# Case Study: A Helical Minibinder Against D-Aminopeptidase

The target is a bacterial D-aminopeptidase, or possibly one domain of it.

Target sequence: MKLFLSVDMEGISGIVDTSYINPSSGVNYQRGRQFMTDDANAVIEAALESGVTEIVVADSHNTMNNILWEKLHPKARLLAGSPRDSSMMQGIDESFDAAMFIGYHTRQGIPGVLSHTMSGVVHNMYINGQVVGEFGFNAAIAGMHNVPVVMVSGDNLIAVEAQELIPGIQTAIVKEAVSRTAAICLSREEATAELKRKTANALRNRNNIQPFRTAVPVELAMEFSHAGQAEMAAIVPGTRYETATNTVYYNAANPQDMYKTMRAMLNLASGAEFF

Starting binder sequence: SDEEEEEREELNEIIEEQIEEMKELLEEFYENFGDDDDDDEFFDADIREALFAFEYLLELYKNEPVDPEKRKLLKRFLSRQLDRFQREKDRLQR

Computed backbone of the complex, before any changes:
Amino acid sequence: MKLFLSVDMEGISGIVDTSYINPSSGVNYQRGRQFMTDDANAVIEAALESGVTEIVVADSHNTMNNILWEKLHPKARLLAGSPRDSSMMQGIDESFDAAMFIGYHTRQGIPGVLSHTMSGVVHNMYINGQVVGEFGFNAAIAGMHNVPVVMVSGDNLIAVEAQELIPGIQTAIVKEAVSRTAAICLSREEATAELKRKTANALRNRNNIQPFRTAVPVELAMEFSHAGQAEMAAIVPGTRYETATNTVYYNAANPQDMYKTMRAMLNLASGAEFF
Amino acid sequence: SDEEEEEREELNEIIEEQIEEMKELLEEFYENFGDDDDDDEFFDADIREALFAFEYLLELYKNEPVDPEKRKLLKRFLSRQLDRFQREKDRLQR
């Protein structure tokens, strides 16, 4: 059995604010890297004990260079560094039996710890009319490769978001959101135990979780917070800009096209001038 | 039309030139910082993501009908990004 892990940082055990996830934050960032590696290792260890034989870990946060390579479990292979065409999902294909999303966070509009959707320019993101965050977007990418997403870890609110999109998904809740920058965190030992338990459960029951199916071509819609952002995103050829809603539409033929177009839209929108 | 096609080719050449200038900025950055670069992972990631977006858009525009207003916006955006990255490189070299 071959397992794909996409590991983000915002939803990692013990992390509640940007001081743990930004390289410029110094000591706290180095602690955050260790926390991220510890959560990944808990999942890897439980997966190996459950009969998994191949594990690819994609570092899925910002620079994609956060996990401590020398401390990652020696039976996992790390996909690190950026840029890469499929970003958080780089390396996924039809050869994987399951995916798990570790340290994920809620979409913009749901007030989980460090909630956002890709970047600050996004008000809402939709796939075939369904509002999604990074979880839903990446689940659709996995689904286009026929890979089920069987487990998510993060705060209590990403657990709800994930369960609404993928009924029956295992959720390892490592913290309870108090605000976007505060949470009641499990202890290290409790979080490790919860991650291991939910990993084992997910693998035991993986045949009960279907890939997150989307119709192809996939309609990607990006609703921006400001009209200038939408105008910039609409520079991408093949898009349709709906001015009444600041929303830019694109029909993606395949997962690589979907990811590349989303990234280009975000980069263009980030350069919009505010008045 | 022949005018429309000529304008598309001219704008694409300008965009290609701006992309090459961005690559030169990144190369200059590495010559000065890249060997022991703990300081500037954000700058490297930022410029590489911009380069991805520009190269991807150029590839798409080579195969699309001309839209001179969108191409003018893209050209302006690229110019502003080049200026931003140049200023950031200069700041980091201090």
């Amino acid at each position: 059995m071959k397992l794909f892990l996409s590991v983000d940082m915002e939803g990692i055990s013990g992390i509640v604010d940007t001081s743990y996830i930004n390289p410029s934050s110094g000591v706290n960032y180095q602690r955050g890297r260790q926390f991220m590696t510890d959560d990944a290792n808990a999942v890897i260890e439980a997966a190996l004990e459950s009969g998994v034989t191949e594990i690819v870990v994609a570092d899925s946060h910002n620079t994609m260079n956060n996990i401590l390579w020398e401390k990652l479990h020696p039976k996992a292979r790390l996909l690190a560094g950026s840029p890469r065409d499929s970003s958080m999902m780089q390396g996924i294909d039809e050869s994987f039996d399951a995916a798990m999303f570790i340290g994920y966070h809620t979409r913009q509009g749901i007030p989980g710890v460090l909630s956002h959707t890709m970047s600050g320019v996004v008000h809402n993101m939709y796939i075939n009319g369904q509002v999604v965050g990074e979880f839903g977007f990446n689940a659709a990418i996995a689904g286009m490769h026929n890979v089920p997403v069987v487990m998510v870890s993060g705060d209590n609110l990403i657990a709800v978001e994930a369960q609404e999109l993928i009924p029956g998904i295992q959720t390892a809740i490592v913290k309870e959101a108090v605000s976007r920058t505060a949470a009641i965190c499990l202890s290290r030992e409790e979080a490790t135990a919860e991650l291991k338990r939910k990993t084992a459960n997910a693998l035991r029951n993986r045949n009960n979780i279907q890939p997150f199916r989307t119709a192809v071509p996939v309609e990607l819609a990006m609703e921006f917070s400001h009209a200038g952002q939408a105008e910039m995103a609409a520079i991408v050829p093949g898009t349709r800009y709906e001015t009444a809603t600041n929303t830019v539409y694109y029909n993606a033929a395949n997962p690589q096209d979907m990811y590349k177009t989303m990234r280009a839209m975000l980069n263009l929108a980030s350069g919009a001038e505010f008045f | 039309s022949d005018e429309e096609e000529e304008e598309r080719e001219e704008l694409n050449e300008i965009i290609e030139e701006q992309i090459e200038e961005m690559k030169e900025l990144l190369e200059e950055f590495y010559e000065n910082f890249g060997d022991d670069d703990d300081d500037d992972e954000f700058f490297d990631a930022d410029i590489r993501e911009a380069l991805f977006a520009f190269e991807y858009l150029l590839e798409l525009y080579k195969n699309e009908p001309v839209d001179p207003e969108k191409r003018k916006l893209l050209k302006r955006f690229l110019s502003r990004q080049l200026d931003r990255f140049q200023r950031e490189k200069d700041r980091l070299q201090r």

All structures and outcomes here are computed, not measured: a structure prediction model's score for the interface, rather than any assay, decides how each variant is judged.

## 1. A50->S and L73->R

This variant combined A50->S in the binder's helix 2 with L73->R in helix 3. It was predicted to be a stronger binder than the starting sequence, and both substitutions were carried into the parent sequence. A50 had only grazed the target's N267, whereas S50 formed a hydrogen bond to it. R73 kept the contact with the target's I235 that L73 had made, and the binder's E41 now packed against P23. Serine's polarity probably suits N267, but the two substitutions were not separated, so neither can claim the gain.

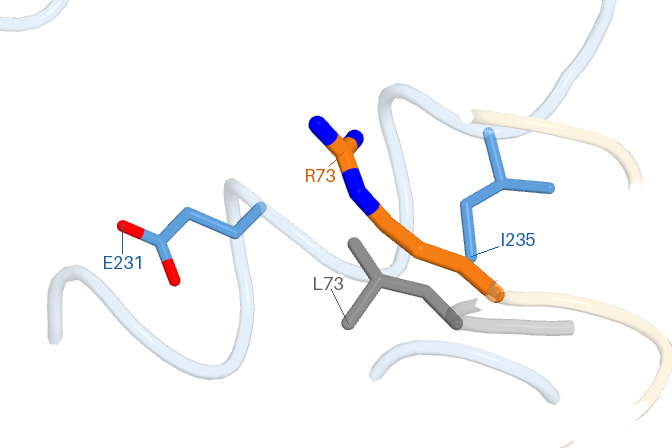
Close-up of L73->R, with the old side chain in gray, the new one in orange, and target residues E231 and I235 in blue. Throughout, dashed lines are the polar contacts of just the one model drawn; the text counts only contacts that most of the models share.

## 2. D38->G and Y56->S

Here D38->G and Y56->S, both in helix 2, were made together. The variant was predicted to be a weaker binder than the parent sequence, which stayed as it was. Y56 had hydrogen-bonded to the target's D257 and T261 and packed against K260 and T261; S56 kept only the K260 contact. G38 still lightly touched P23 and S24, as D38 had, and the binder's A45 gained a contact with T63. Serine's small side chain probably covered too little of the target at position 56, though the pairing leaves some doubt.

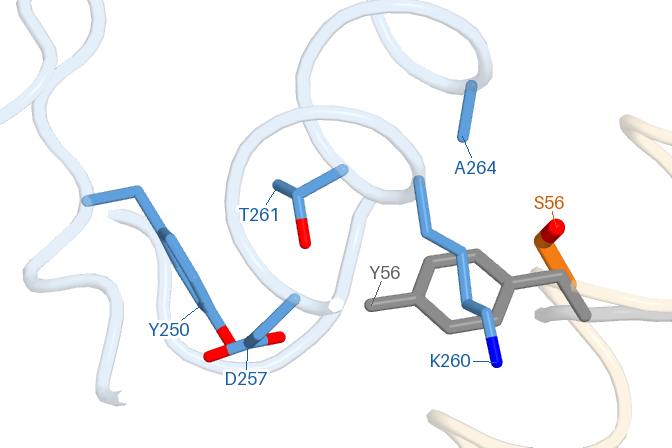
Close-up of Y56->S with target residues Y250, D257, K260, T261 and A264.

## 3. R48->E and L57->P

Two helix 2 positions changed in this variant: R48->E and L57->P. Together they were predicted to be severely damaging, and the parent sequence was kept. R48 had packed against the target's P83, and L57 against V236, A264 and L268. With both replaced, the model no longer placed the binder confidently on the target, so there were no new contacts to compare. Proline tends to disrupt helices, which may explain much of the loss, but the charge reversal at position 48 cannot be excluded as a contributor.

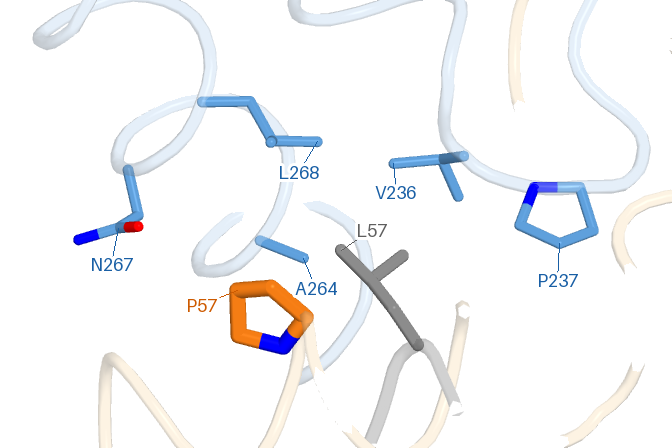
Close-up of L57->P, laid onto the earlier design's pose, with target residues V236, P237, A264, N267 and L268.

## 4. L74->K

The only substitution was L74->K in helix 3. It was expected to make a far weaker binder, and L74 was retained. In the parent sequence L74 lightly touched the target's I235 and L268, both hydrophobic; with K74 the predicted complex lost its confident arrangement. A charged lysine is probably a poor match for these neighbors. Even so, such light contacts do not by themselves explain so large a loss.

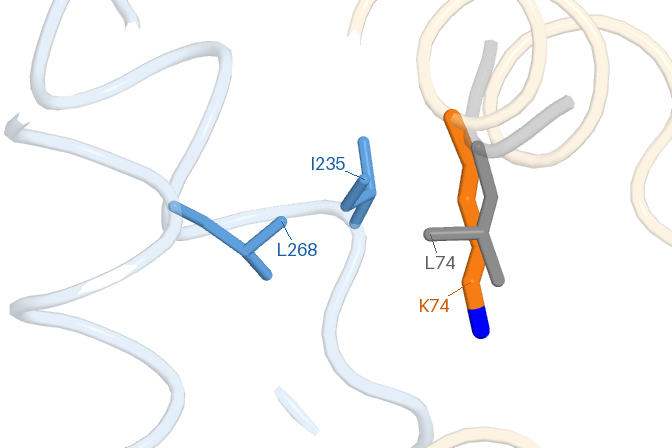
Close-up of L74->K with target residues I235 and L268.

## 5. E41->I and F52->Q

This variant joined E41->I to F52->Q, both in helix 2. It was predicted to bind less well than the parent sequence, so neither substitution was kept. E41 had packed against the target's P23, but I41 made no steady contact. F52 had lain against K260 and R263; Q52 turned instead to P83 and hydrogen-bonded to D85. The binder's Y56 also lost its hydrogen bond to D257. Glutamine's new polar contact apparently did not make up for the lost aromatic surface, although the change at position 41 may have contributed.

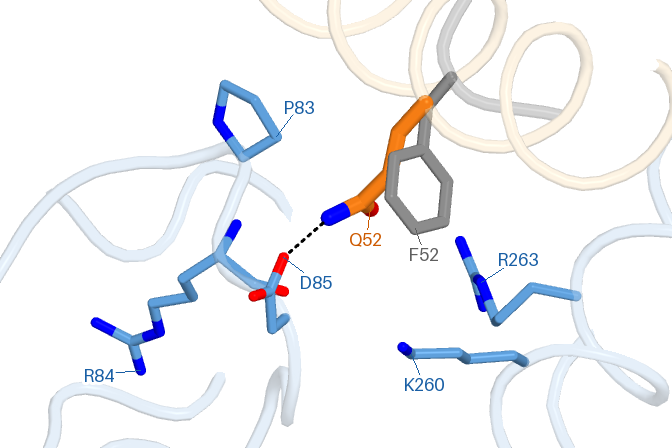
Close-up of F52->Q with target residues P83, R84, D85, K260 and R263.

## 6. E64->Q

E64->Q, in the loop between helices 2 and 3, was tested alone. It was predicted to be tolerated, with binding about equal to that of the parent sequence, which was left unchanged. E64 had lightly touched the target's P237 and G238, and Q64 kept only the touch on P237. Elsewhere, the binder's E41 lost its packing against P23. Removing the negative charge probably mattered little because E64 had no charged partner on the target.

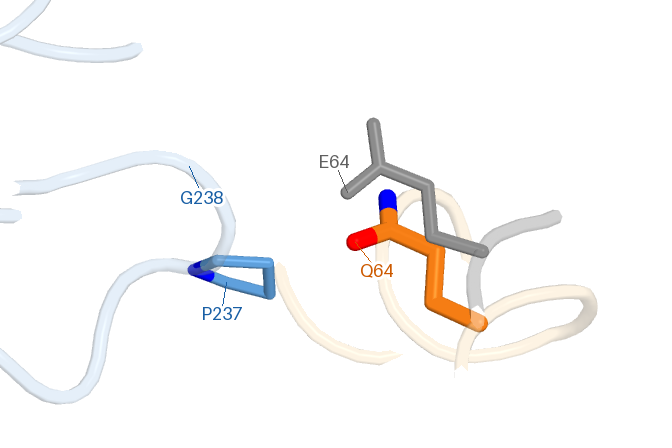
Close-up of E64->Q with target residues P237 and G238.

## 7. L57->A and F77->M

L57->A in helix 2 was paired with F77->M in helix 3. The pair was predicted to be severely damaging, and the parent sequence stood. L57 had packed against the target's V236, A264 and L268, while F77 had covered M232, L268 and G271. With both changed, the model found no reliable placement for the binder. Alanine is much smaller than leucine, and methionine lacks an aromatic ring, so lost hydrophobic coverage is a likely cause. The variant does not show which position mattered more.

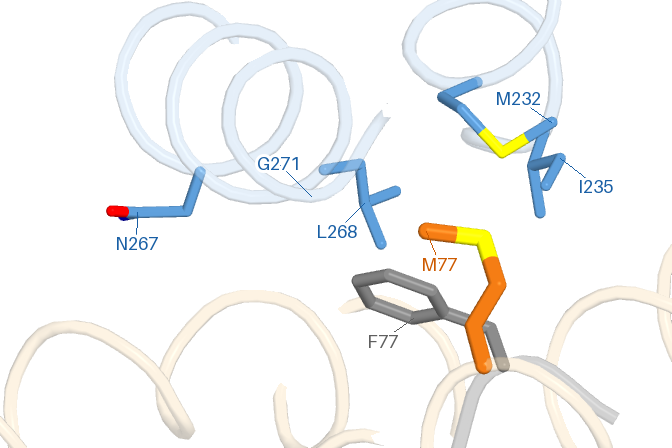
Close-up of F77->M with target residues M232, I235, N267, L268 and G271.

## 8. F42->L

A single substitution, F42->L, was made near the start of helix 2. It was predicted to be advantageous, and L42 entered the parent sequence. F42 had only brushed the target's S24, whereas L42 packed against P23. The binder's R73 also gained a hydrogen bond to the backbone of E231. In exchange, E41 lost its contact with P23, and Y56 its packing against T261. The smaller hydrophobic side chain probably suits P23 better than the bulky ring did.

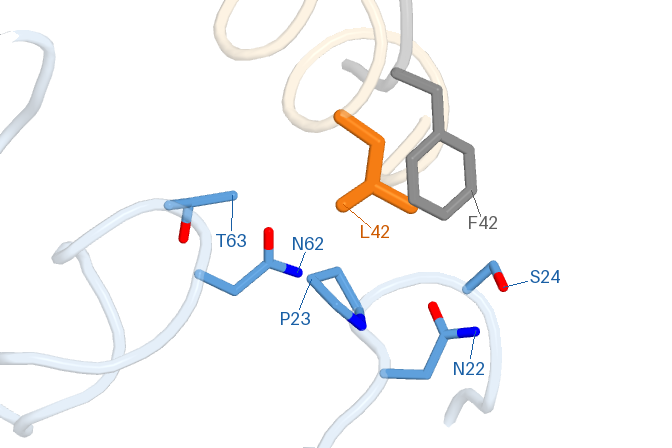
Close-up of F42->L with target residues N22, P23, S24, N62 and T63.

## 9. Y61->L

Y61->L, toward the end of helix 2, was the only change. Predicted binding was essentially level with the parent sequence, and Y61 stayed. L61 gave up Y61's hydrogen bond to the backbone of the target's I235 but kept the packing against P237. Around it, the binder's R73 exchanged its contacts with E231 and I235 for one with M232, L74 gained I235, and E64 replaced V66 against P237. The retained hydrophobic contact may have offset the lost hydrogen bond.

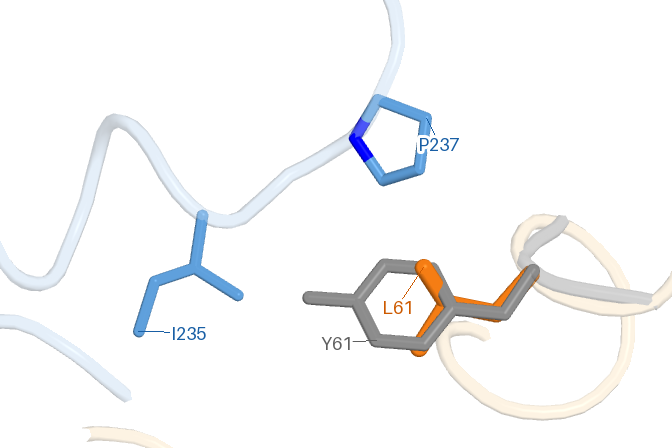
Close-up of Y61->L with target residues I235 and P237.

## 10. F52->G and F77->E

This variant carried F52->G in helix 2 and F77->E in helix 3. It was expected to be a far weaker binder than the parent sequence, and both phenylalanines were kept. G52 lost F52's packing against the target's K260 and R263. E77 still met M232 but no longer L268 or G271. The binder's R48 also lost its hydrogen bond to the backbone of S82, and V66 its contact with P237. Losing one aromatic ring and replacing another with a charge probably both hurt, but their shares are unknown.

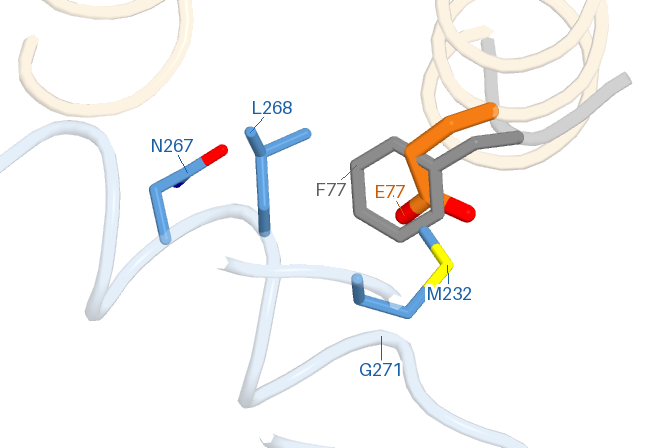
Close-up of F77->E with target residues M232, N267, L268 and G271.

## 11. E41->P and L74->I

E41->P in helix 2 and L74->I in helix 3 were introduced together. The variant was predicted to be a weaker binder, leaving the parent sequence in place. The contacts do not clearly explain this: P41 packed against the target's P23, where E41 had only brushed T63 and N65, and I74 packed against I235. The binder's F52 and L57 also gained contacts, with A264 and I235. Against that, D38 lost P23, V66 lost P237, and R73 lost its hydrogen bond to the backbone of E231.

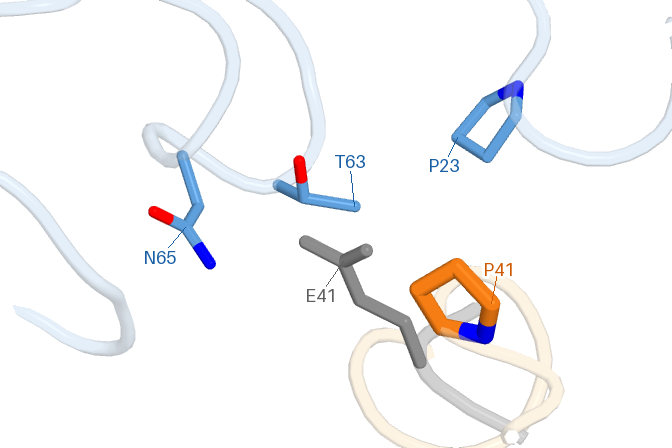
Close-up of E41->P with target residues P23, T63 and N65.

## 12. D38->G and Y61->F

D38->G and Y61->F, both in helix 2, made up this variant. It was predicted to be a stronger binder, and both substitutions joined the parent sequence. G38 only grazed the target's P23 and S24, where D38 had packed against P23, but the neighboring D39 gained a hydrogen bond to S24. F61 lost the hydrogen bond to the backbone of I235 and kept its packing against P237. The binder's R80 also packed against E273. An aromatic ring without the hydroxyl appears sufficient at position 61, though the gain belongs to the pair.

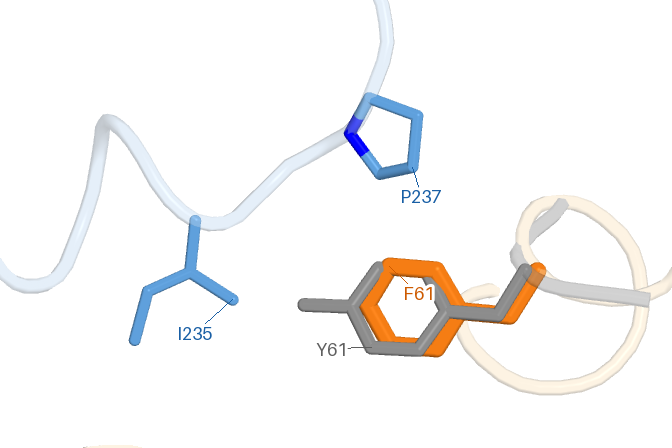
Close-up of Y61->F with target residues I235 and P237.

## 13. Y30->Q and Y56->V

The substitutions were Y30->Q in helix 1 and Y56->V in helix 2. Together they were predicted to be tolerated, with no clear change from the parent sequence, which was retained. Neither Y30 nor Q30 made steady contact with the target. V56 lost Y56's hydrogen bond to T261 but still packed against K260 and A264, which may be why the change cost so little. Among the binder's other residues, F52 gained D85, F77 gained N267, and L57 lost V236.

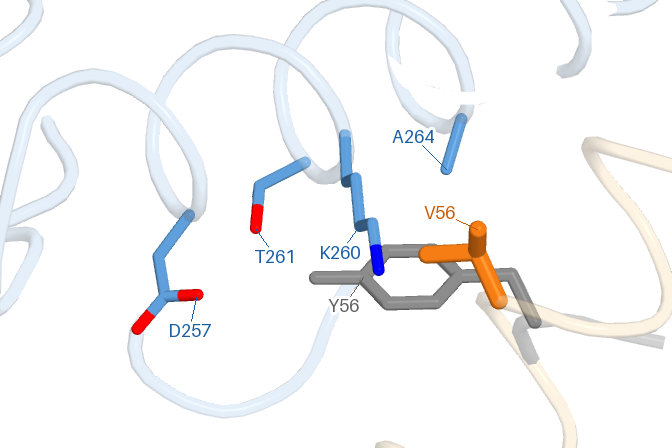
Close-up of Y56->V with target residues D257, K260, T261 and A264.

## 14. Y56->M and R73->Q

Y56->M in helix 2 was combined with R73->Q in helix 3. This variant was predicted to bind less well than the parent sequence, and neither substitution was adopted. M56 kept the contact with the target's K260 but lost A264 and the hydrogen bond to T261. R73 had formed a salt bridge with E231 and packed against E231 and M232; Q73 only skimmed E231, M232 and I235. Neutral glutamine cannot form that salt bridge, a probable part of the loss, but position 56 changed too.

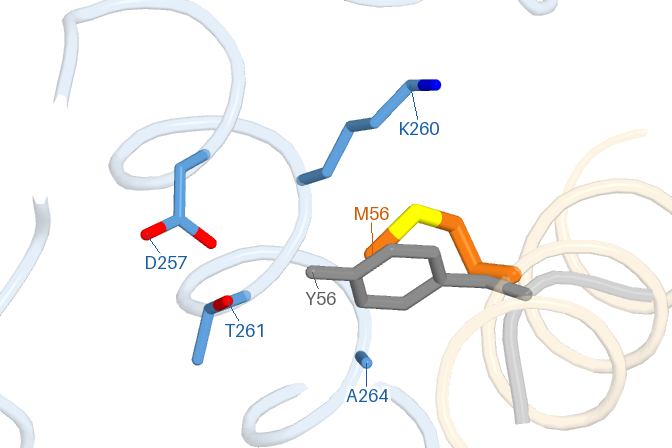
Close-up of Y56->M with target residues D257, K260, T261 and A264.

## 15. E49->G and L74->I

Here E49->G in helix 2 accompanied L74->I in helix 3. The variant was expected to be a weaker binder, so the parent sequence remained. E49 had formed a salt bridge with the target's R263, which G49 merely grazed. I74 packed against I235, just as L74 had. The binder's F52 gained contacts with R84 and D85, and F61 one with I235. The lost charge pairing is the likelier cause, since position 74 kept its contact, but the two changes were not tested apart.

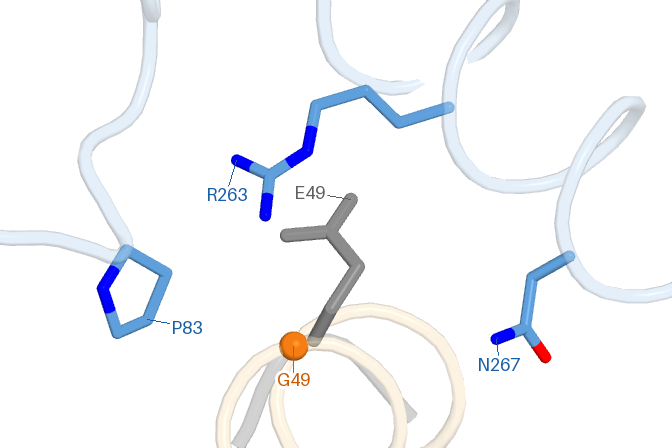
Close-up of E49->G with target residues P83, R263 and N267.

## 16. L42->K and L60->F

Both substitutions, L42->K and L60->F, lay in helix 2. The pair was predicted to be severely damaging, and both leucines were retained. L42 had packed against the target's P23, while K42 only lightly touched N22 and S24. F60 kept L60's contact with P237, and the binder's Y56 gained a hydrogen bond to D257. Putting a charge where a hydrophobic side chain had met proline probably contributed, but the contacts alone do not account for the size of the drop.

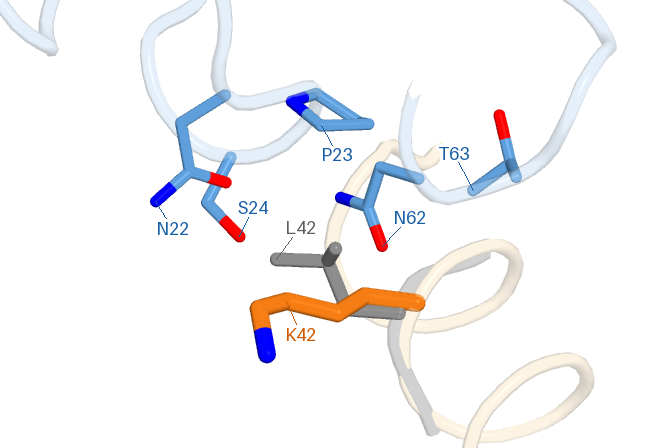
Close-up of L42->K with target residues N22, P23, S24, N62 and T63.

## 17. E6->R

E6->R, in helix 1, was made alone. It was predicted to be neutral, and E6 was kept. Neither side chain made steady contact with the target, so even a full reversal of charge had little chance to affect the interface directly.

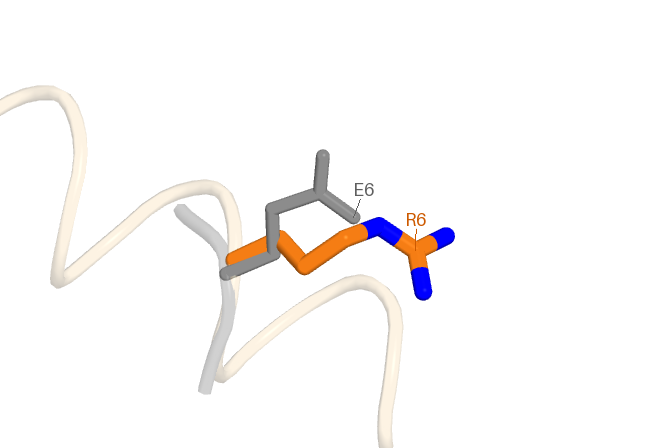
Close-up of E6->R, with no target residue close enough to be drawn.

## The Final Design

The best design was the parent sequence established by D38->G and Y61->F, which also carried A50->S, L73->R and F42->L. It was predicted to be a far stronger binder than the starting sequence.

Final binder sequence: SDEEEEEREELNEIIEEQIEEMKELLEEFYENFGDDDGDDELFDADIRESLFAFEYLLELFKNEPVDPEKRKRLKRFLSRQLDRFQREKDRLQR

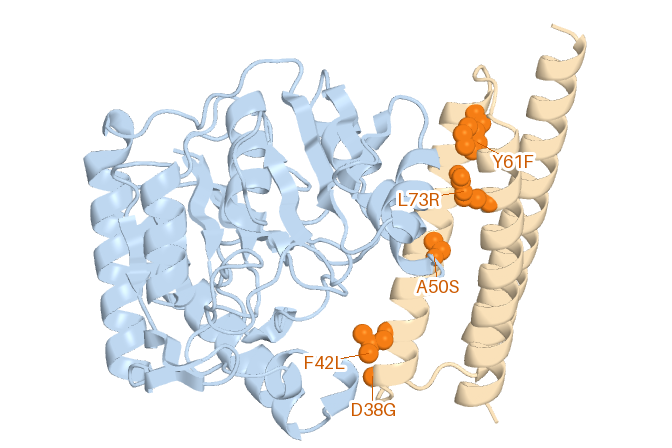
The whole final complex, with the target in pale blue, the binder in pale orange, and the side chains that differ from the start shown as orange spheres.

## What This Target Wants From a Binder

The predictions favor a binder that meets this target with helices 2 and 3. Hydrophobic side chains form the center: L57 and F77 cover V236, M232, L268 and G271, while L60 and F61 lie against P237. Every variant that changed L57 or F77 was predicted to be far weaker, though always alongside another substitution. Position 61 was more flexible, with leucine tolerated and phenylalanine part of an improvement.

At position 42, the predictions favor leucine against P23 over phenylalanine and probably over lysine. At position 74, lysine alone was severely damaging; isoleucine appeared only in weaker pairs, so its own effect is unresolved. At position 56, valine was tolerated, while serine and methionine appeared in weaker variants, which suggests that contact with both K260 and A264 matters more than the tyrosine hydroxyl. F52 is best left aromatic, since both of its replacements came in weaker pairs.

Around this center, charge and polarity should match the target: E49 with R263, R73 with E231, and S50 with N267. R76 and R80 also pair with E273 in the final model, but neither was tested. The predictions advise against placing charge on the hydrophobic patches, shrinking the large central side chains, or putting proline within helix 2. Helix 1 appears to leave more freedom: the changes at positions 6 and 30, which do not touch the target, had little predicted effect.